The starting design is a 126-residue nanobody modelled against a nuclear transport factor 2 family protein from Nocardiaceae. None of these binders has been made or assayed; all structures and binding effects are computed.

Target: MTTPRELADRYVERVNAGDLEGIVALFAVDAELLNPFGHFVGSDQVRGFYEKTILTVVPRVTAAGWVEQDNRIAFELEARVDGYQAVQYAMDHLTMSADREHIGRMALYYRQLSQ

Starting design: EVQLVESGGGLVQPGGSLRLSCAASGRTISDYVMAWFRQAPGQEREFVAGINGDGSYTLYADSVRGRFTNSRDNSKNTLYLQMNSLRAEDTAVYYCAADEEFYAGYGELYMDDGYWGQGTLVTVSS

A model of the two together, with the target as the first chain:
Amino acid sequence: MTTPRELADRYVERVNAGDLEGIVALFAVDAELLNPFGHFVGSDQVRGFYEKTILTVVPRVTAAGWVEQDNRIAFELEARVDGYQAVQYAMDHLTMSADREHIGRMALYYRQLSQ
Amino acid sequence: EVQLVESGGGLVQPGGSLRLSCAASGRTISDYVMAWFRQAPGQEREFVAGINGDGSYTLYADSVRGRFTNSRDNSKNTLYLQMNSLRAEDTAVYYCAADEEFYAGYGELYMDDGYWGQGTLVTVSS
Repeated sequence: MTTPRELADRYVERVNAGDLEGIVALFAVDAELLNPFGHFVGSDQVRGFYEKTILTVVPRVTAAGWVEQDNRIAFELEARVDGYQAVQYAMDHLTMSADREHIGRMALYYRQLSQ
Repeated sequence: EVQLVESGGGLVQPGGSLRLSCAASGRTISDYVMAWFRQAPGQEREFVAGINGDGSYTLYADSVRGRFTNSRDNSKNTLYLQMNSLRAEDTAVYYCAADEEFYAGYGELYMDDGYWGQGTLVTVSS
């Protein structure tokens, strides 16, 4: 039985490694990924999302501010991308699949800092 | 199909303002994420601003946040970019883009095979 924190830790590790197939493997086959610009359902669409976002820039991410309850965990991300001076901020909300072995739903929230 | 036509570019002084428009035809744009990209001479095309289908969320590149406002009027099938406090580094050809979904991450929007306009030139003279 995997905890939400263990899944989140693996997710962050595989994002940092640029491991597309390893990231996709964390998601259930019918998983959902949501952000303000798209709703991605199933392994093929989840793969497409990470292929476009992770393999293009290969960010260095750190996570903090963990809040875990039941089958869910929320955490803040800071991402640093070569060639960009500003740190990118996000919050992820991960919900485990019913089998409690995979990510069933991942919601991404981007934080835009005022100037 | 969807055709996108930008307008509103021109020559402006540093500190000035311009408003760009992107008129869409062929289909209603309410089903699409819309974005502005720009390309300066000798530079790669870069993301400027994105807006989701109903206009409820916008994402800006760090270089323009606080100065540019992206908005849409779905009843007129039109996307707008209000550019204030313009700087010399804002000089570029500005492109309108549309797709059913954009891949947002790390301060950027990425497209698969969306629709692009032909661009409108903005020159900020020092």

Numbering runs sequentially along each chain, not by an antibody scheme. The binder's V33, N52, Y57, L59 and L109 gather around target F37. In its long CDR3 loop, Y103 lies against target F40, G48, F49 and K52, while Y106 reaches target P59, V61 and A79. Framework residues meet the target's C-terminal tail. Both chains have a Y110.

Each step makes substitutions in the template, the best design so far, and is compared with it.

## Step 1: positions 101 and 107

In your view, is E101→N with G107→F a gain or a loss for binding?

Prediction: Seemingly a gain. N101 still touches target G38 and adds a hydrogen bond to the target's H39 backbone. G107 offered only a backbone hydrogen bond to target Q88, whereas F107 lies against target V81, Y84, A86, V87 and Q88, a largely nonpolar patch suited to a ring. Binder D62 loses its contacts with target A86 and Q88. Either substitution could be responsible, and both enter the template.

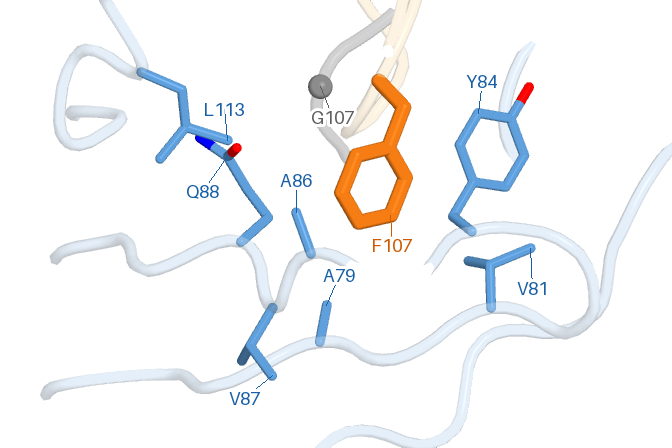
G107→F beside target V81, Y84, A86, V87 and Q88, with the old side chain gray, the new one orange and target residues blue. Dashes in these pictures mark polar contacts in a single prediction; some don't hold up in repeat predictions, and the text doesn't count them.

## Step 2: positions 101 and 107

Might you tell me whether N101→P with F107→G makes this a weaker binder?

Prediction: Yes, far weaker. The variant cannot be placed reliably on the target. Glycine gives up the ring's contacts, and proline cannot donate the hydrogen bond to target H39. Since the starting design docks with G107, proline may be doing additional harm by constraining the loop. The template stands.

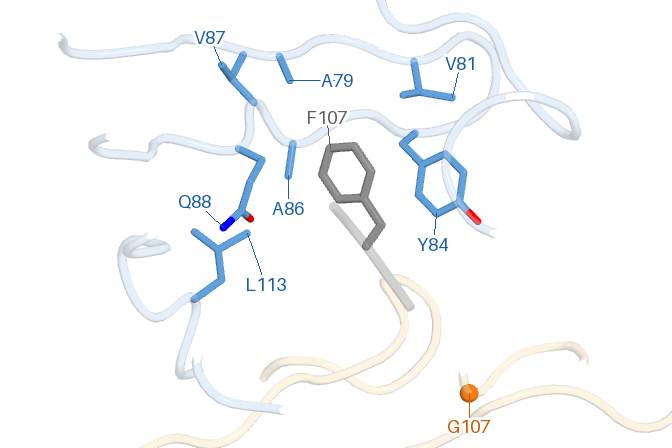
F107→G near target V81, Y84 and Q88, with the variant laid onto the template's pose.

## Step 3: positions 57 and 106

What do you predict Y57→G with Y106→M does to complex formation?

Prediction: Complex formation is strongly disfavoured, and no dependable pose emerges. In the template, Y57 covers target P36, F37 and Y110 and hydrogen-bonds to the last one's backbone, while Y106 meets target P59, A79 and Q88. Removing two broad rings plausibly costs too much contact, though their shares cannot be separated. Neither substitution is kept.

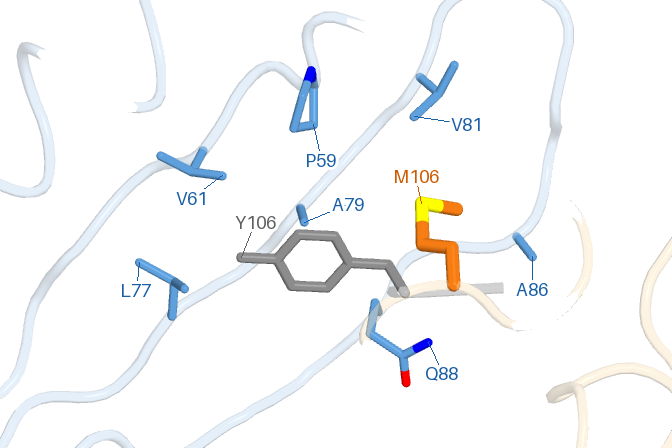
Y106→M among target P59, V61, A79 and Q88.

## Step 4: positions 33 and 105

Does V33→I with G105→W reduce the binder's affinity?

Prediction: Yes, affinity seems to fall sharply, and the binder's placement becomes uncertain. V33 rests against target F37, and G105 only grazes target T53 and Y110. Isoleucine adds one carbon, but tryptophan puts a double ring where there was no side chain, so crowding at 105 is the likelier, unproven, explanation. The template is unchanged.

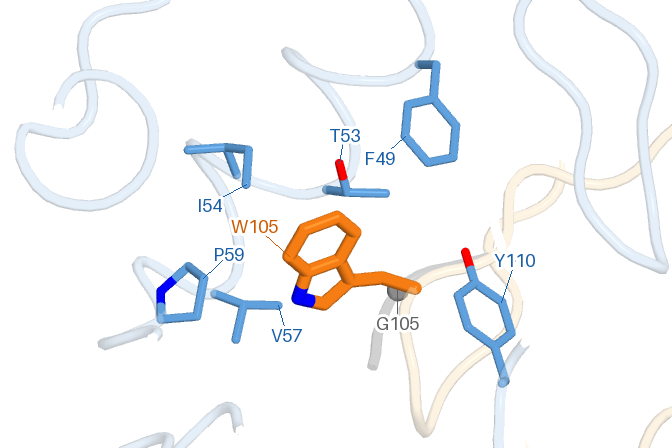
G105→W near target F49, T53, I54 and Y110.

## Step 5: positions 103 and 106

Would you call Y103→R with Y106→R a gain or a loss for binding?

Prediction: Seemingly a large loss, with no trustworthy pose. Both tyrosines occupy largely nonpolar sites, Y103 by target F40 and F49, and Y106 by target P59 and A79. Arginine's charge is probably costly to bury there, and at 103 it would also neighbour the positive target K52. The tyrosines stay.

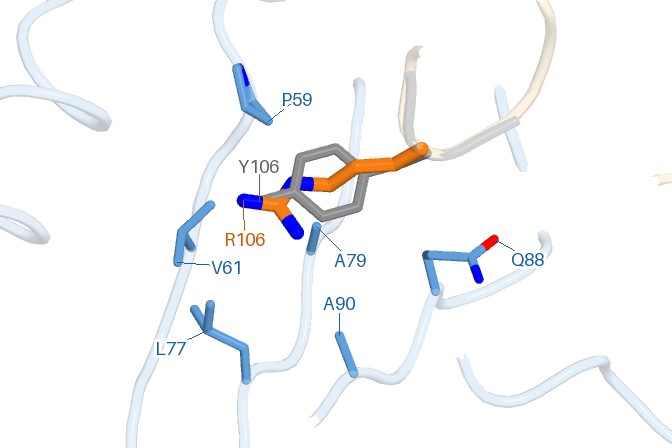
Y106→R among target P59, V61, L77 and A79.

## Step 6: positions 109 and 110

I wonder, does L109→F with Y110→S make this a weaker binder?

Prediction: Yes, a weaker binder. L109 leans on target F37, but F109 finds no lasting contact. Binder Y110 lies along target K52 and T53, whereas serine only brushes K52. Binder F102 also loses its backbone hydrogen bond with target F37, and a few new contacts elsewhere apparently fail to compensate. Both substitutions are dropped.

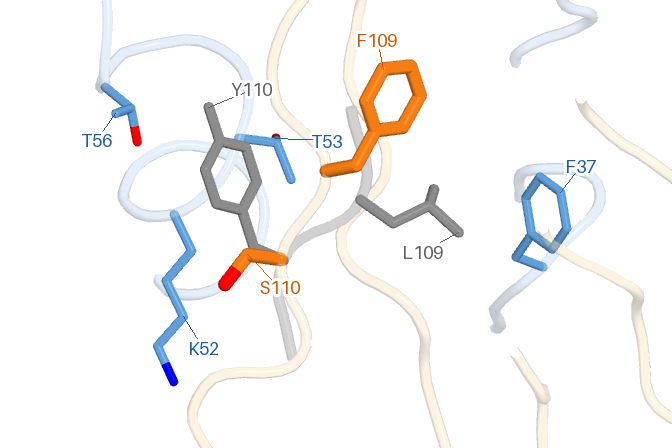
Y110→S and L109→F with target F37, K52, T53 and T56.

## Step 7: positions 51 and 106

How should I51→F with Y106→S affect complex formation?

Prediction: Complex formation is strongly disfavoured, and the model settles on no reliable pose. Serine is probably too small to replace Y106 against target P59, A79 and Q88. I51 hardly reaches target F37, but a larger residue there might disturb the nanobody's own packing. The template stands.

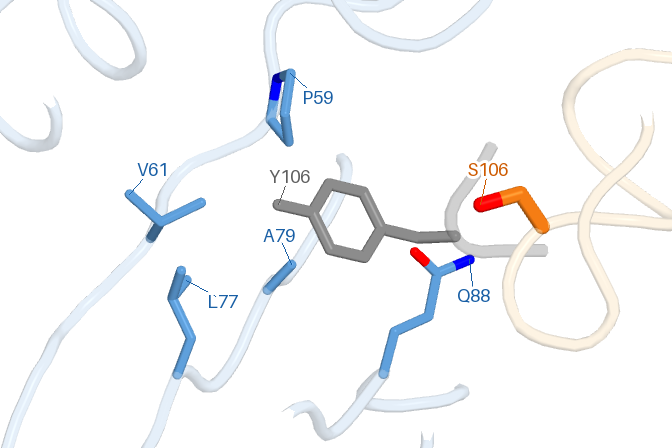
Y106→S near target P59, V61, A79 and Q88.

## Step 8: position 59

Does L59→M reduce affinity for the target?

Prediction: No, affinity seems to increase. Both side chains touch target F37, and neighbouring binder T58 gains a backbone hydrogen bond to target Q112. Unbranched, flexible methionine may let this strand settle more comfortably while keeping the ring covered. M59 joins the template.

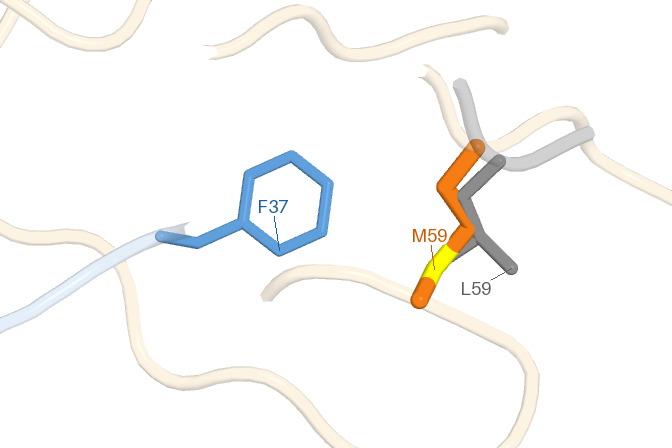
L59→M beside target F37.

## Step 9: positions 33 and 100

Would you kindly judge V33→S with E100→K: a gain or a loss for binding?

Prediction: Seemingly a gain. Serine touches target F37 more lightly than valine did, and position 100 only skims that ring with either charge. Binder Y57 also loses its hydrogen bond to the backbone of target Y110. The contacts do not explain the improvement. Both substitutions are carried forward.

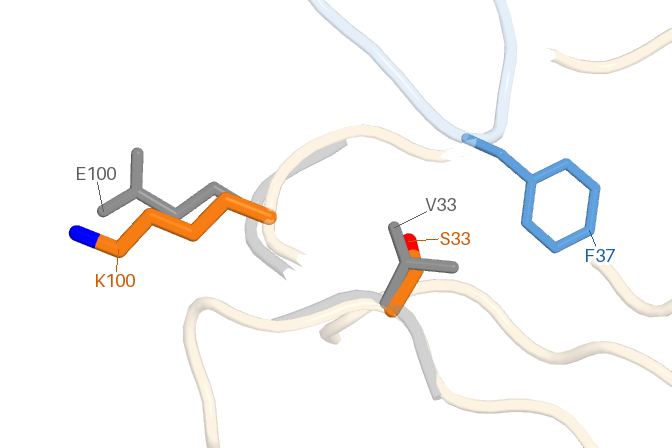
V33→S and E100→K near target F37.

## Step 10: position 103

Could you tell me if Y103→H makes this a weaker binder?

Prediction: Yes, a weaker binder. Histidine reaches the same target residues as tyrosine: F40, G48, F49 and K52. Its smaller, more polar ring probably fills the site less well, despite a new hydrogen bond from binder D62 to the target's Q85 backbone. Y103 stays.

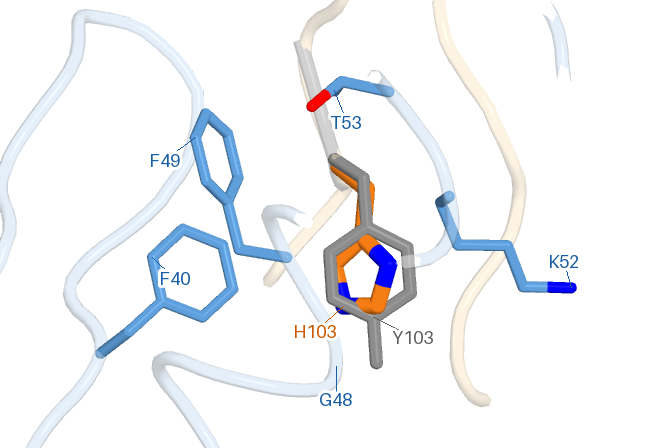
Y103→H among target F40, G48, F49 and K52.

## Step 11: positions 57 and 110

What outcome do you expect for complex formation from Y57→H with Y110→E?

Prediction: Complex formation is disfavoured. H57 keeps tyrosine's contacts with target P36, F37, Y110 and Q112. Glutamate at binder 110, however, abandons target T53 and T56 and scarcely meets K52, despite their opposite charges. That lost surface is the more visible cost, although H57 may contribute. The template is unchanged.

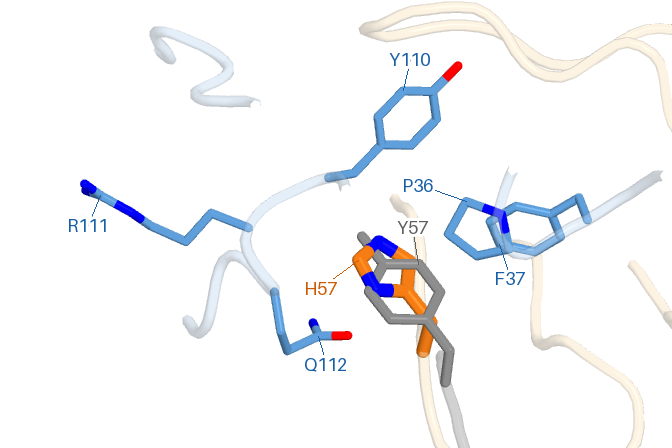
Y57→H beside target P36, F37, Y110 and Q112.

## Step 12: positions 58 and 112

Does T58→Y with D112→S lower the binder's affinity?

Prediction: No, affinity seems to rise. Y58 keeps the backbone hydrogen bond to target Q112 and trades threonine's side-chain bond for ring contact with target Q112 and Q115. Binder Y60 and R65 also gain contacts with the tail. Binder D112, initially paired with target K52, has no persistent partner in this template, and neither does serine. The contacts point to Y58, though it is not tried alone. Both enter the template.

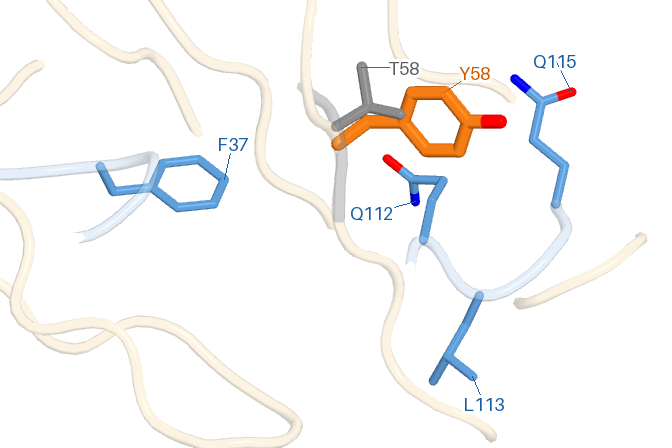
T58→Y beside target Q112, L113 and Q115.

## Step 13: positions 107 and 110

In your view, does binding gain or lose from F107→G with Y110→R?

Prediction: Seemingly a large loss. F107 spans target V81, Y84, A86, V87, Q88 and L113, while glycine retains only a faint touch on Q88. R110 hydrogen-bonds to the target's K52 backbone and still meets T56, but loses tyrosine's contact with T53. The vacated patch at 107 probably matters, as it may in step 2, though both steps include a second substitution. The template stands.

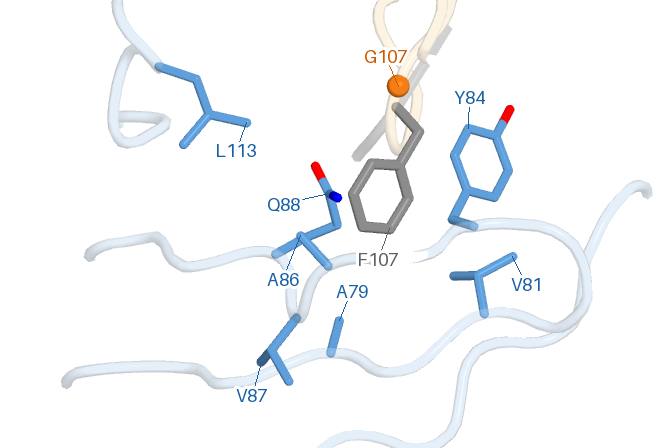
F107→G near target V81, Y84, A86, V87, Q88 and L113.

## Step 14: position 109

Might L109→I make this a weaker binder?

Prediction: Not weaker, just about equivalent. Isoleucine touches target F37 as leucine does, and binder F102 gains contact with that ring. The two equally sized aliphatic side chains appear interchangeable here. The template keeps L109.

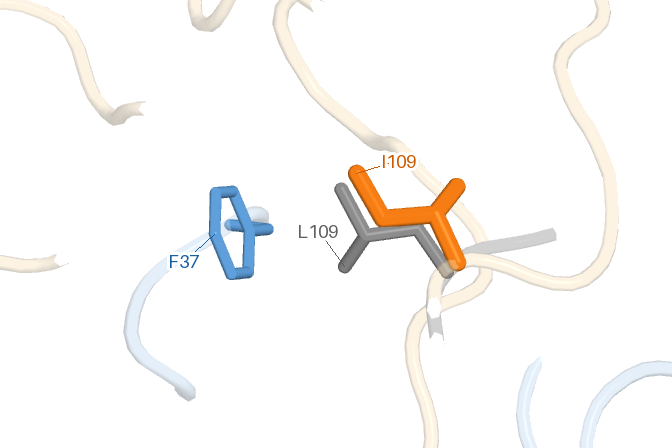
L109→I beside target F37.

## Step 15: position 103

What do you predict for complex formation with Y103→L?

Prediction: Complex formation is strongly disfavoured, and no credible pose remains. Tyrosine's contacts with target F40, G48, F49 and K52 apparently need more than a nonpolar side chain. Histidine preserves the pose while leucine does not, suggesting that a flat ring matters. Y103 stays.

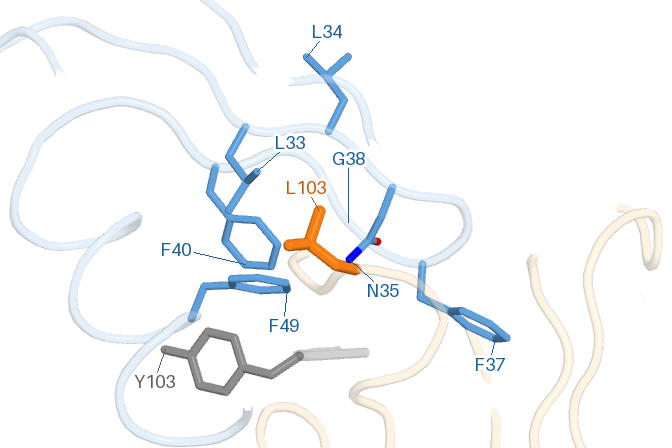
Y103→L near target F37, F40 and F49, with the variant laid onto the template's pose.

## The resulting design

The best design is the template from step 12, carrying V33→S, T58→Y, L59→M, E100→K, E101→N, G107→F and D112→S. It is predicted to bind far better than the start, with a confidently modelled interface.

Final design: EVQLVESGGGLVQPGGSLRLSCAASGRTISDYSMAWFRQAPGQEREFVAGINGDGSYYMYADSVRGRFTNSRDNSKNTLYLQMNSLRAEDTAVYYCAADKNFYAGYFELYMSDGYWGQGTLVTVSS

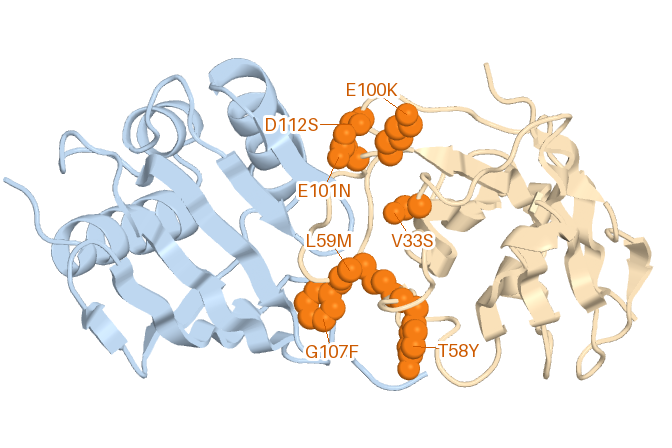
The final complex, with the target pale blue, the binder pale orange and side chains that differ from the start as orange spheres.

## What this target wants

The predictions favour aromatic side chains across CDR3. The clearest case is tyrosine at binder 103, against target F40 and F49, where both single replacements do worse. Paired substitutions also support Y106 by target P59 and A79, F107 by target V81 and Y84, and binder Y110 along target K52, T53 and T56.

Target F37 is the hub, ringed by binder S33, N52, Y57, M59, A104 and L109. Here the predictions favour methionine over leucine at 59 and accept leucine or isoleucine at 109. At the edges, the favoured design uses N101 to hydrogen-bond to the target's H39 backbone, and Y58, Y60 and R65 to hold its tail.

The predictions argue against shrinking the interface tyrosines and F107, or swapping the CDR3 tyrosines for charged residues. More tentatively, since each comes with another substitution, they also discourage proline at 101 and bulky rings at 51, 105 and 109.